Interviewer: The target is a zinc finger DksA/TraR C4-type domain-containing protein from Propionibacteriaceae.

Target sequence: MNELSSAGPRTEPADVRLRSLRAEAETARAVARAKLSEIRSERAAAVTDDEHDPEGSTLTYEWSLAQAELVAAESSLDQLDAALARVAAGTYGVCVECGRRITQDRLDARPAADTCIDCARKHARRTR

Starting minibinder: SEEEEKKRKKEILIEILEKLIRILDKFAQKHKNLPPELEQEKDDVYNFVQDILAILKNAPDPDIDEATENAEDAVEAVEDLIEEVEELVAQ

Designer: Every structure and outcome here is a computed prediction, with nothing measured at the bench.

Interviewer: What's the binding verdict on changing the binder's valine 45 to methionine?

Designer: Unfavorable: weaker predicted binding. Val45, in the binder's second helix, rests against the target's Ala124. With methionine, no reliable bound arrangement emerges, perhaps because the longer side chain doesn't fit such close quarters.

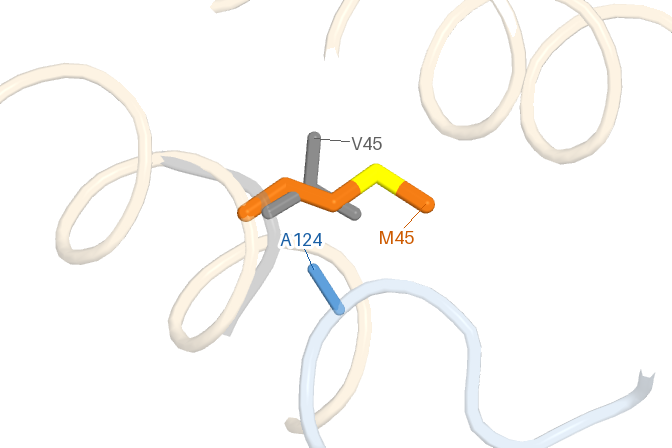
Valine 45 to methionine, overlaid on the earlier pose near target Ala124, with the old side chain gray, the new orange and target residues blue. Dashes in these pictures mark polar contacts in a single prediction; the description keeps to bonds found in a majority of the models.

Interviewer: Judge the alanine 59 to aspartate variant: does binding drop?

Designer: Yes, it's predicted to drop. Ala59 sits in a binder loop against the target's Asp105. The variant's placement is uncertain, but setting one negative charge beside another plausibly causes repulsion.

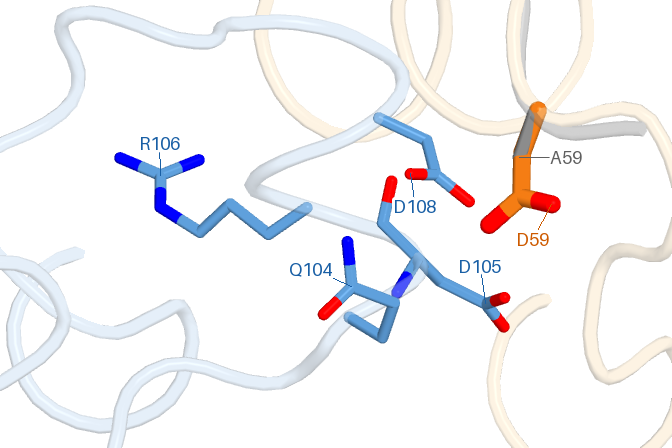
Alanine 59 to aspartate, overlaid near target Gln104, Asp105, Arg106 and Asp108.

Interviewer: Is valine 45 to alanine an upgrade?

Designer: No, a predicted downgrade, with no dependable docking. Alanine may be too short to preserve the contact with target Ala124. Since methionine also loses, this spot seems sensitive to size in both directions. The starting design remains the current lead.

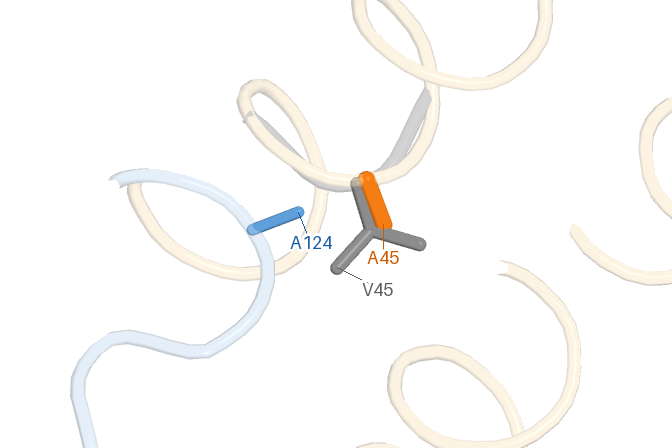
Valine 45 to alanine, overlaid near target Ala124.

Interviewer: How would you describe the impact of glutamate 84 to alanine?

Designer: Positive, and predicted to be large. In the binder's third helix, Glu84 only grazes target Thr127, whereas alanine settles against target Arg128. New salt bridges also join binder Glu41 to target Arg128 and binder Asp73 to target Arg121. The smaller side chain may let the target's tail approach more closely. This becomes the current lead.

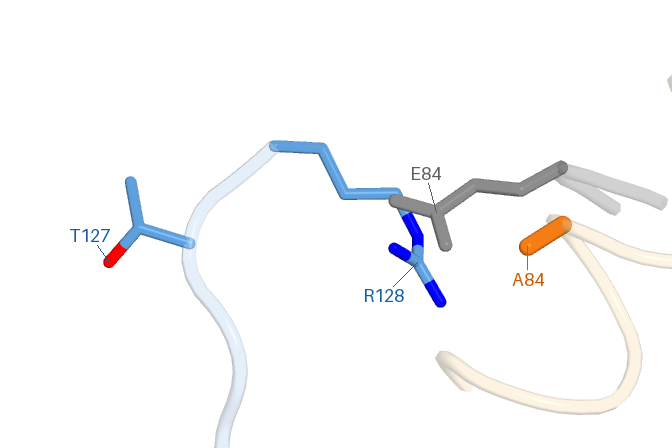
Glutamate 84 to alanine, beside target Thr127 and Arg128.

Interviewer: Would valine 45 to phenylalanine, with glutamate 66 to aspartate, strengthen the grip?

Designer: No, the modelled grip weakens sharply, and the binder has no clear placement. An aromatic ring may crowd target Ala124, while aspartate at binder position 66 retains the negative charge that lies near target Asp105. Their effects can't be separated.

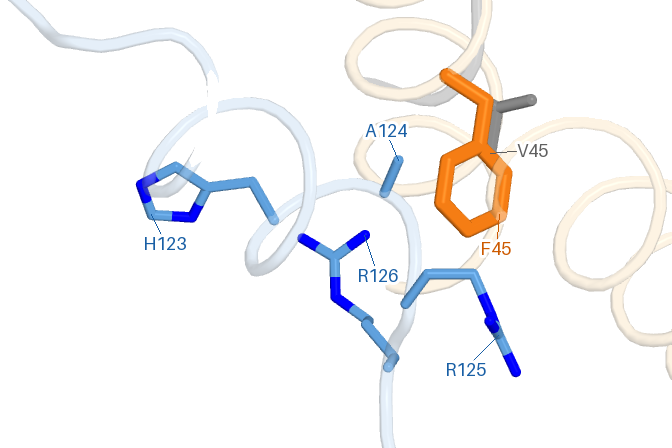
Valine 45 to phenylalanine, overlaid near target His123, Ala124, Arg125 and Arg126.

Interviewer: Does aspartate 44 to glutamate, with aspartate 80 to asparagine, hurt binding?

Designer: Yes, it hurts predicted binding badly. In the current lead, Asp44 lies against target His123 and pairs with target Arg126, while binder Asp80 pairs with target Arg125. The variant yields no trustworthy complex. Lengthening one acid could misalign its salt bridge, and neutralizing the other removes a charge attraction.

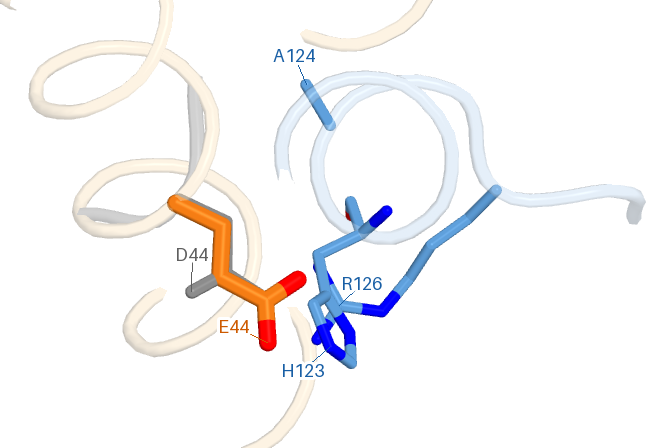
Aspartate 44 to glutamate, overlaid near target His123, Ala124 and Arg126.

Interviewer: What's the verdict on phenylalanine 48 to methionine plus alanine 59 to aspartate?

Designer: Unfavorable: much weaker computed binding, with the docking unresolved. Binder Phe48 nestles among the target's Ile117, Ala120, Arg121 and Ala124, a patch that flexible methionine may fill less well than a broad ring. But the aspartate already loses on its own, so methionine can't take all the blame.

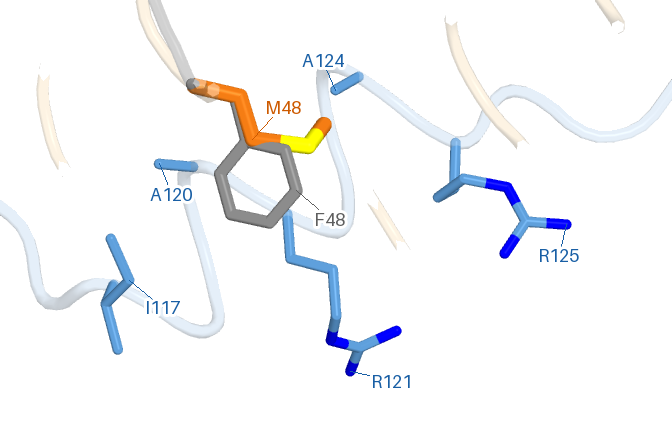
Phenylalanine 48 to methionine, overlaid near target Ile117, Ala120, Arg121 and Ala124.

Interviewer: Judge aspartate 73 to tryptophan with aspartate 80 to arginine: does binding drop?

Designer: Yes, it drops steeply in the prediction. Binder Asp73 forms salt bridges with target Arg121 and Arg125, and binder Asp80 shares the latter. No convincing arrangement survives, probably because a bulky neutral ring and a positive charge suit those arginines poorly.

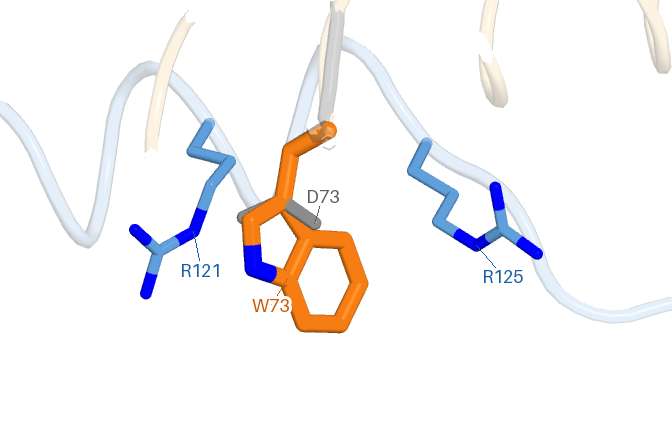
Aspartate 73 to tryptophan, beside target Arg121 and Arg125.

Interviewer: Is leucine 38 to valine with alanine 59 to arginine an upgrade?

Designer: No, a large predicted downgrade, without a settled binding position. Binder Leu38 only brushes target Arg128, though shortening it might disturb the binder's own packing. Arginine could in principle attract target Asp105, but may be too bulky for the space alanine occupies. Either mutation could be responsible.

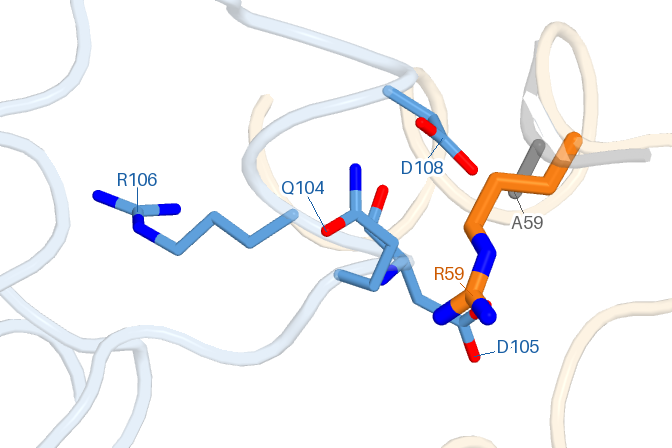
Alanine 59 to arginine, overlaid near target Gln104, Asp105, Arg106 and Asp108.

Interviewer: How would you describe the impact of phenylalanine 48 to valine plus alanine 59 to arginine?

Designer: Strongly negative, the prediction suggests, and the new contacts can't be read reliably. Valine probably can't span the target patch from Ile117 to Ala124 as the ring does, and arginine may again crowd target Asp105.

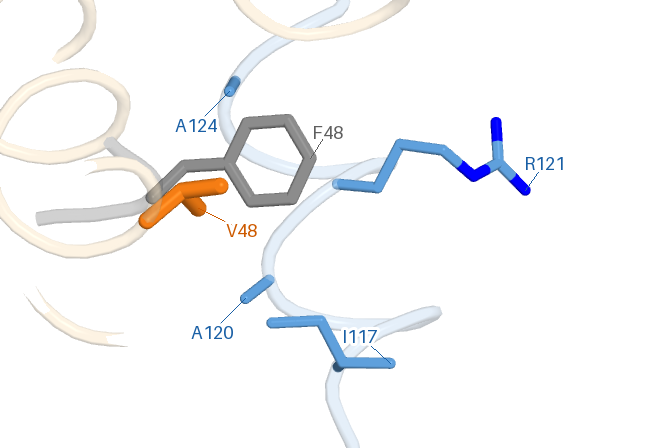
Phenylalanine 48 to valine, overlaid near target Ile117, Ala120, Arg121 and Ala124.

Interviewer: Would glutamate 41 to glutamine with aspartate 51 to serine strengthen the grip?

Designer: No, the expected grip is far weaker. Binder Glu41 pairs with target Arg128, and binder Asp51 with target Arg106 and Arg110. Both replacements are neutral, so losing attraction at both ends of the site may explain why no well-defined complex appears.

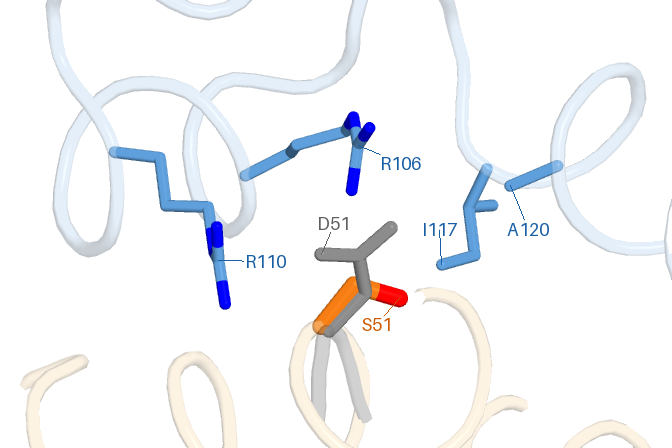
Aspartate 51 to serine, overlaid near target Arg106, Arg110, Ile117 and Ala120.

Interviewer: Does glutamate 41 to aspartate with glutamine 50 to glutamate hurt binding?

Designer: Yes, it's predicted to hurt. Binder Glu41 leans on target Arg126 and bridges to Arg128, but aspartate only skims the target's Arg126 and Thr127. Binder position 50 stays at the fringe of target Arg110.

Elsewhere, binder Ala54 gains contact with that arginine, while binder Ala77 and Ala84 lose their packing against target Arg125 and Arg128, respectively. The pattern suggests that position 41 needs reach as well as charge.

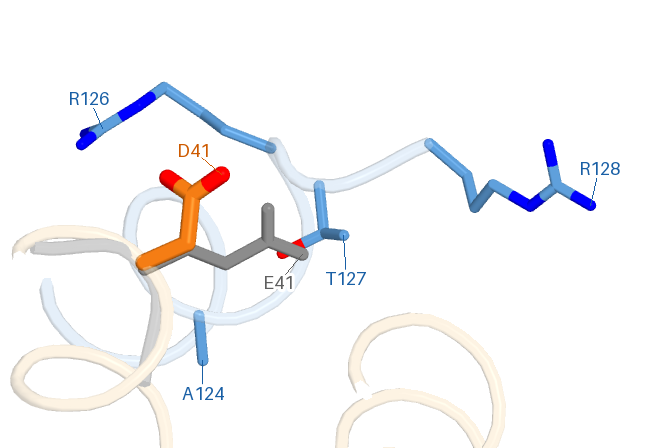
Glutamate 41 to aspartate, beside target Ala124, Arg126, Thr127 and Arg128.

Interviewer: What's the verdict on glutamine 50 to glutamate with aspartate 51 to glutamate?

Designer: Favorable: stronger predicted binding. Binder Glu51 keeps the salt bridges to target Arg106 and Arg110, and binder Glu50 still scarcely meets the latter. Binder Asp73 loses its bridge to target Arg121, and binder Ala84 its contact with target Arg128.

The contacts don't explain the gain, though extra negative charge near an arginine-rich surface may help. Both mutations join Ala84 in the current lead.

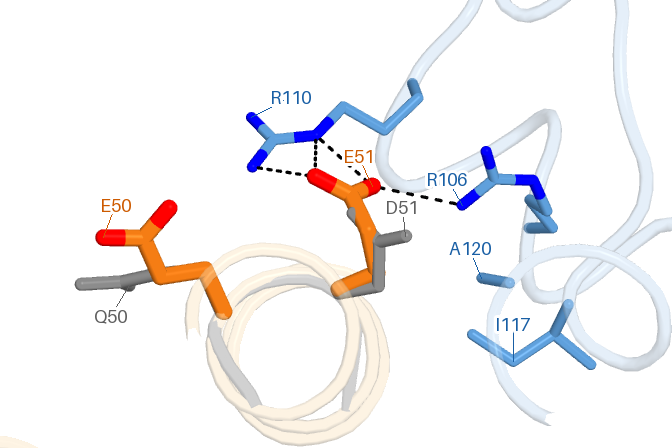
Aspartate 51 to glutamate and glutamine 50 to glutamate, beside target Arg106, Arg110, Ile117 and Ala120.

Interviewer: Judge isoleucine 52 to tryptophan with aspartate 80 to alanine: does binding drop?

Designer: Yes, modelled binding falls a long way, leaving the placement in doubt. Binder Ile52 has only glancing contact with target Ile117, and tryptophan may not fit there. Alanine also can't make binder Asp80's salt bridge to target Arg125. Either could account for the loss.

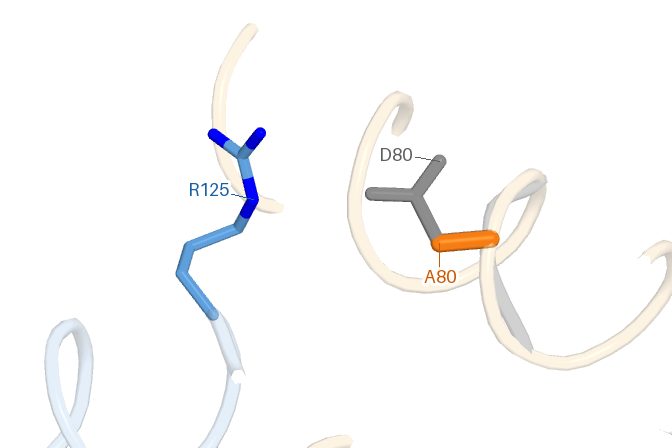
Aspartate 80 to alanine, overlaid near target Arg125.

Interviewer: Is glutamate 51 to aspartate with proline 60 to tryptophan an upgrade?

Designer: Yes, a predicted upgrade. In the binder's loop, Pro60 rests on target Asp108. Tryptophan reaches target Gly8, and a backbone hydrogen bond now links it to Asp108. The restored binder Asp51 keeps the bridges to target Arg106 and Arg110, while its packing shifts from Arg106 to Ile117.

The large ring may add useful contact surface, though the two mutations arrive together. Both go into the current lead.

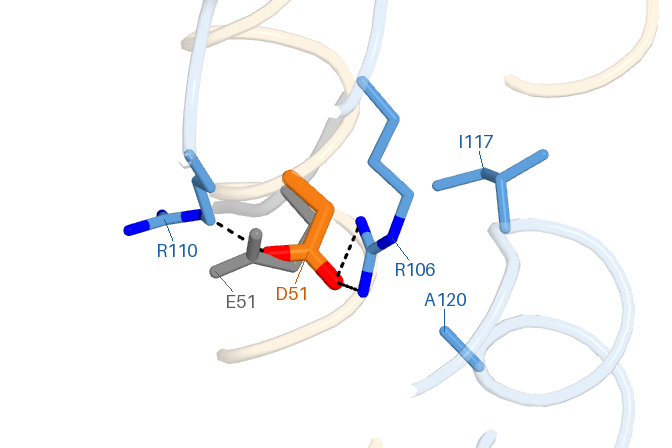
Glutamate 51 to aspartate, beside target Arg106, Arg110, Ile117 and Ala120.

Interviewer: How would you describe the impact of phenylalanine 48 to methionine with tryptophan 60 to proline?

Designer: Heavily negative, going by the prediction, with no credible bound structure. The binder gives up the ring covering the target patch around Ala120 and the ring reaching target Gly8. Proline is compatible with docking in earlier leads, which casts suspicion on methionine without isolating it.

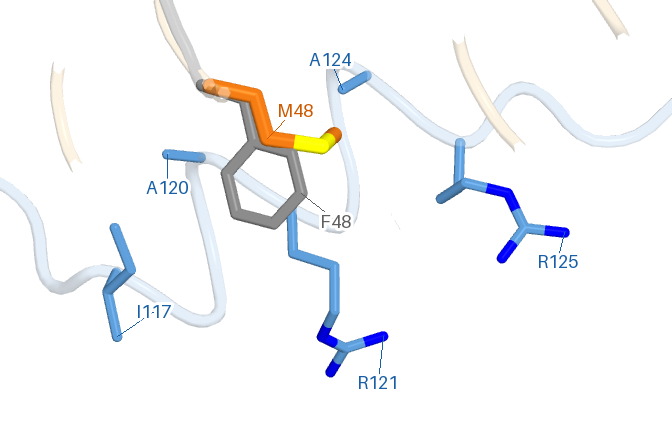
Phenylalanine 48 to methionine, overlaid near target Ile117, Ala120, Arg121 and Ala124.

Interviewer: Which design comes out best overall?

Designer: The one carrying glutamine 50 to glutamate, proline 60 to tryptophan and glutamate 84 to alanine, with position 51 back at its original aspartate. Its predicted binding is far better than the start's, and its interface is modelled with confidence.

Final sequence: SEEEEKKRKKEILIEILEKLIRILDKFAQKHKNLPPELEQEKDDVYNFVEDILAILKNAWDPDIDEATENAEDAVEAVEDLIEAVEELVAQ

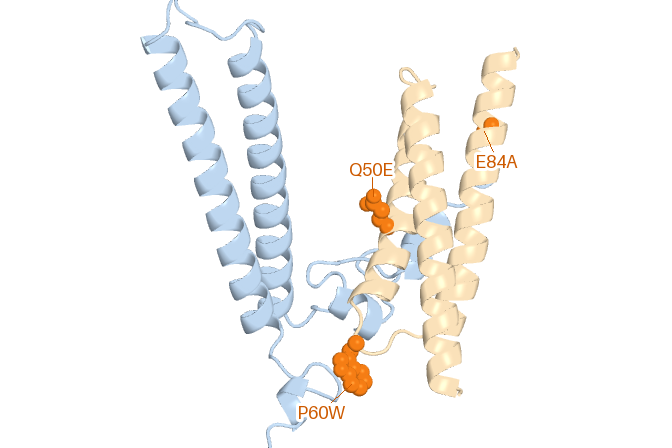
The whole final complex, with the target pale blue, the binder pale orange and side chains that differ from the start as orange spheres.

Interviewer: So what does this target want from a binder?

Designer: The predictions favor a closely fitted nonpolar center surrounded by acids. At the center, binder Phe48 covers target Ile117, Ala120, Arg121 and Ala124, with the binder's compact Val45 and Ala77 also meeting Ala124.

Around it, binder acids pair with target arginines: Glu41 with Arg128, Asp44 with Arg126, Asp51 with Arg106 and Arg110, Asp73 with Arg121 and Arg125, and Glu76 and Asp80 with Arg125. Binder position 51 accommodates either acid, while 41 seems to prefer the longer one. At the edges, the favored binder has a small Ala84 against target Arg128, a broad Trp60 against target Gly8, and Glu50 linked to target Arg110 by a backbone hydrogen bond.

The predictions argue against resizing the binder's Val45 or putting an acid at position 59, beside target Asp105. With less certainty, since those mutations come in pairs, they also discourage a bulky arginine at 59, removing the ring at 48 and neutralizing the acids that face the target's arginines.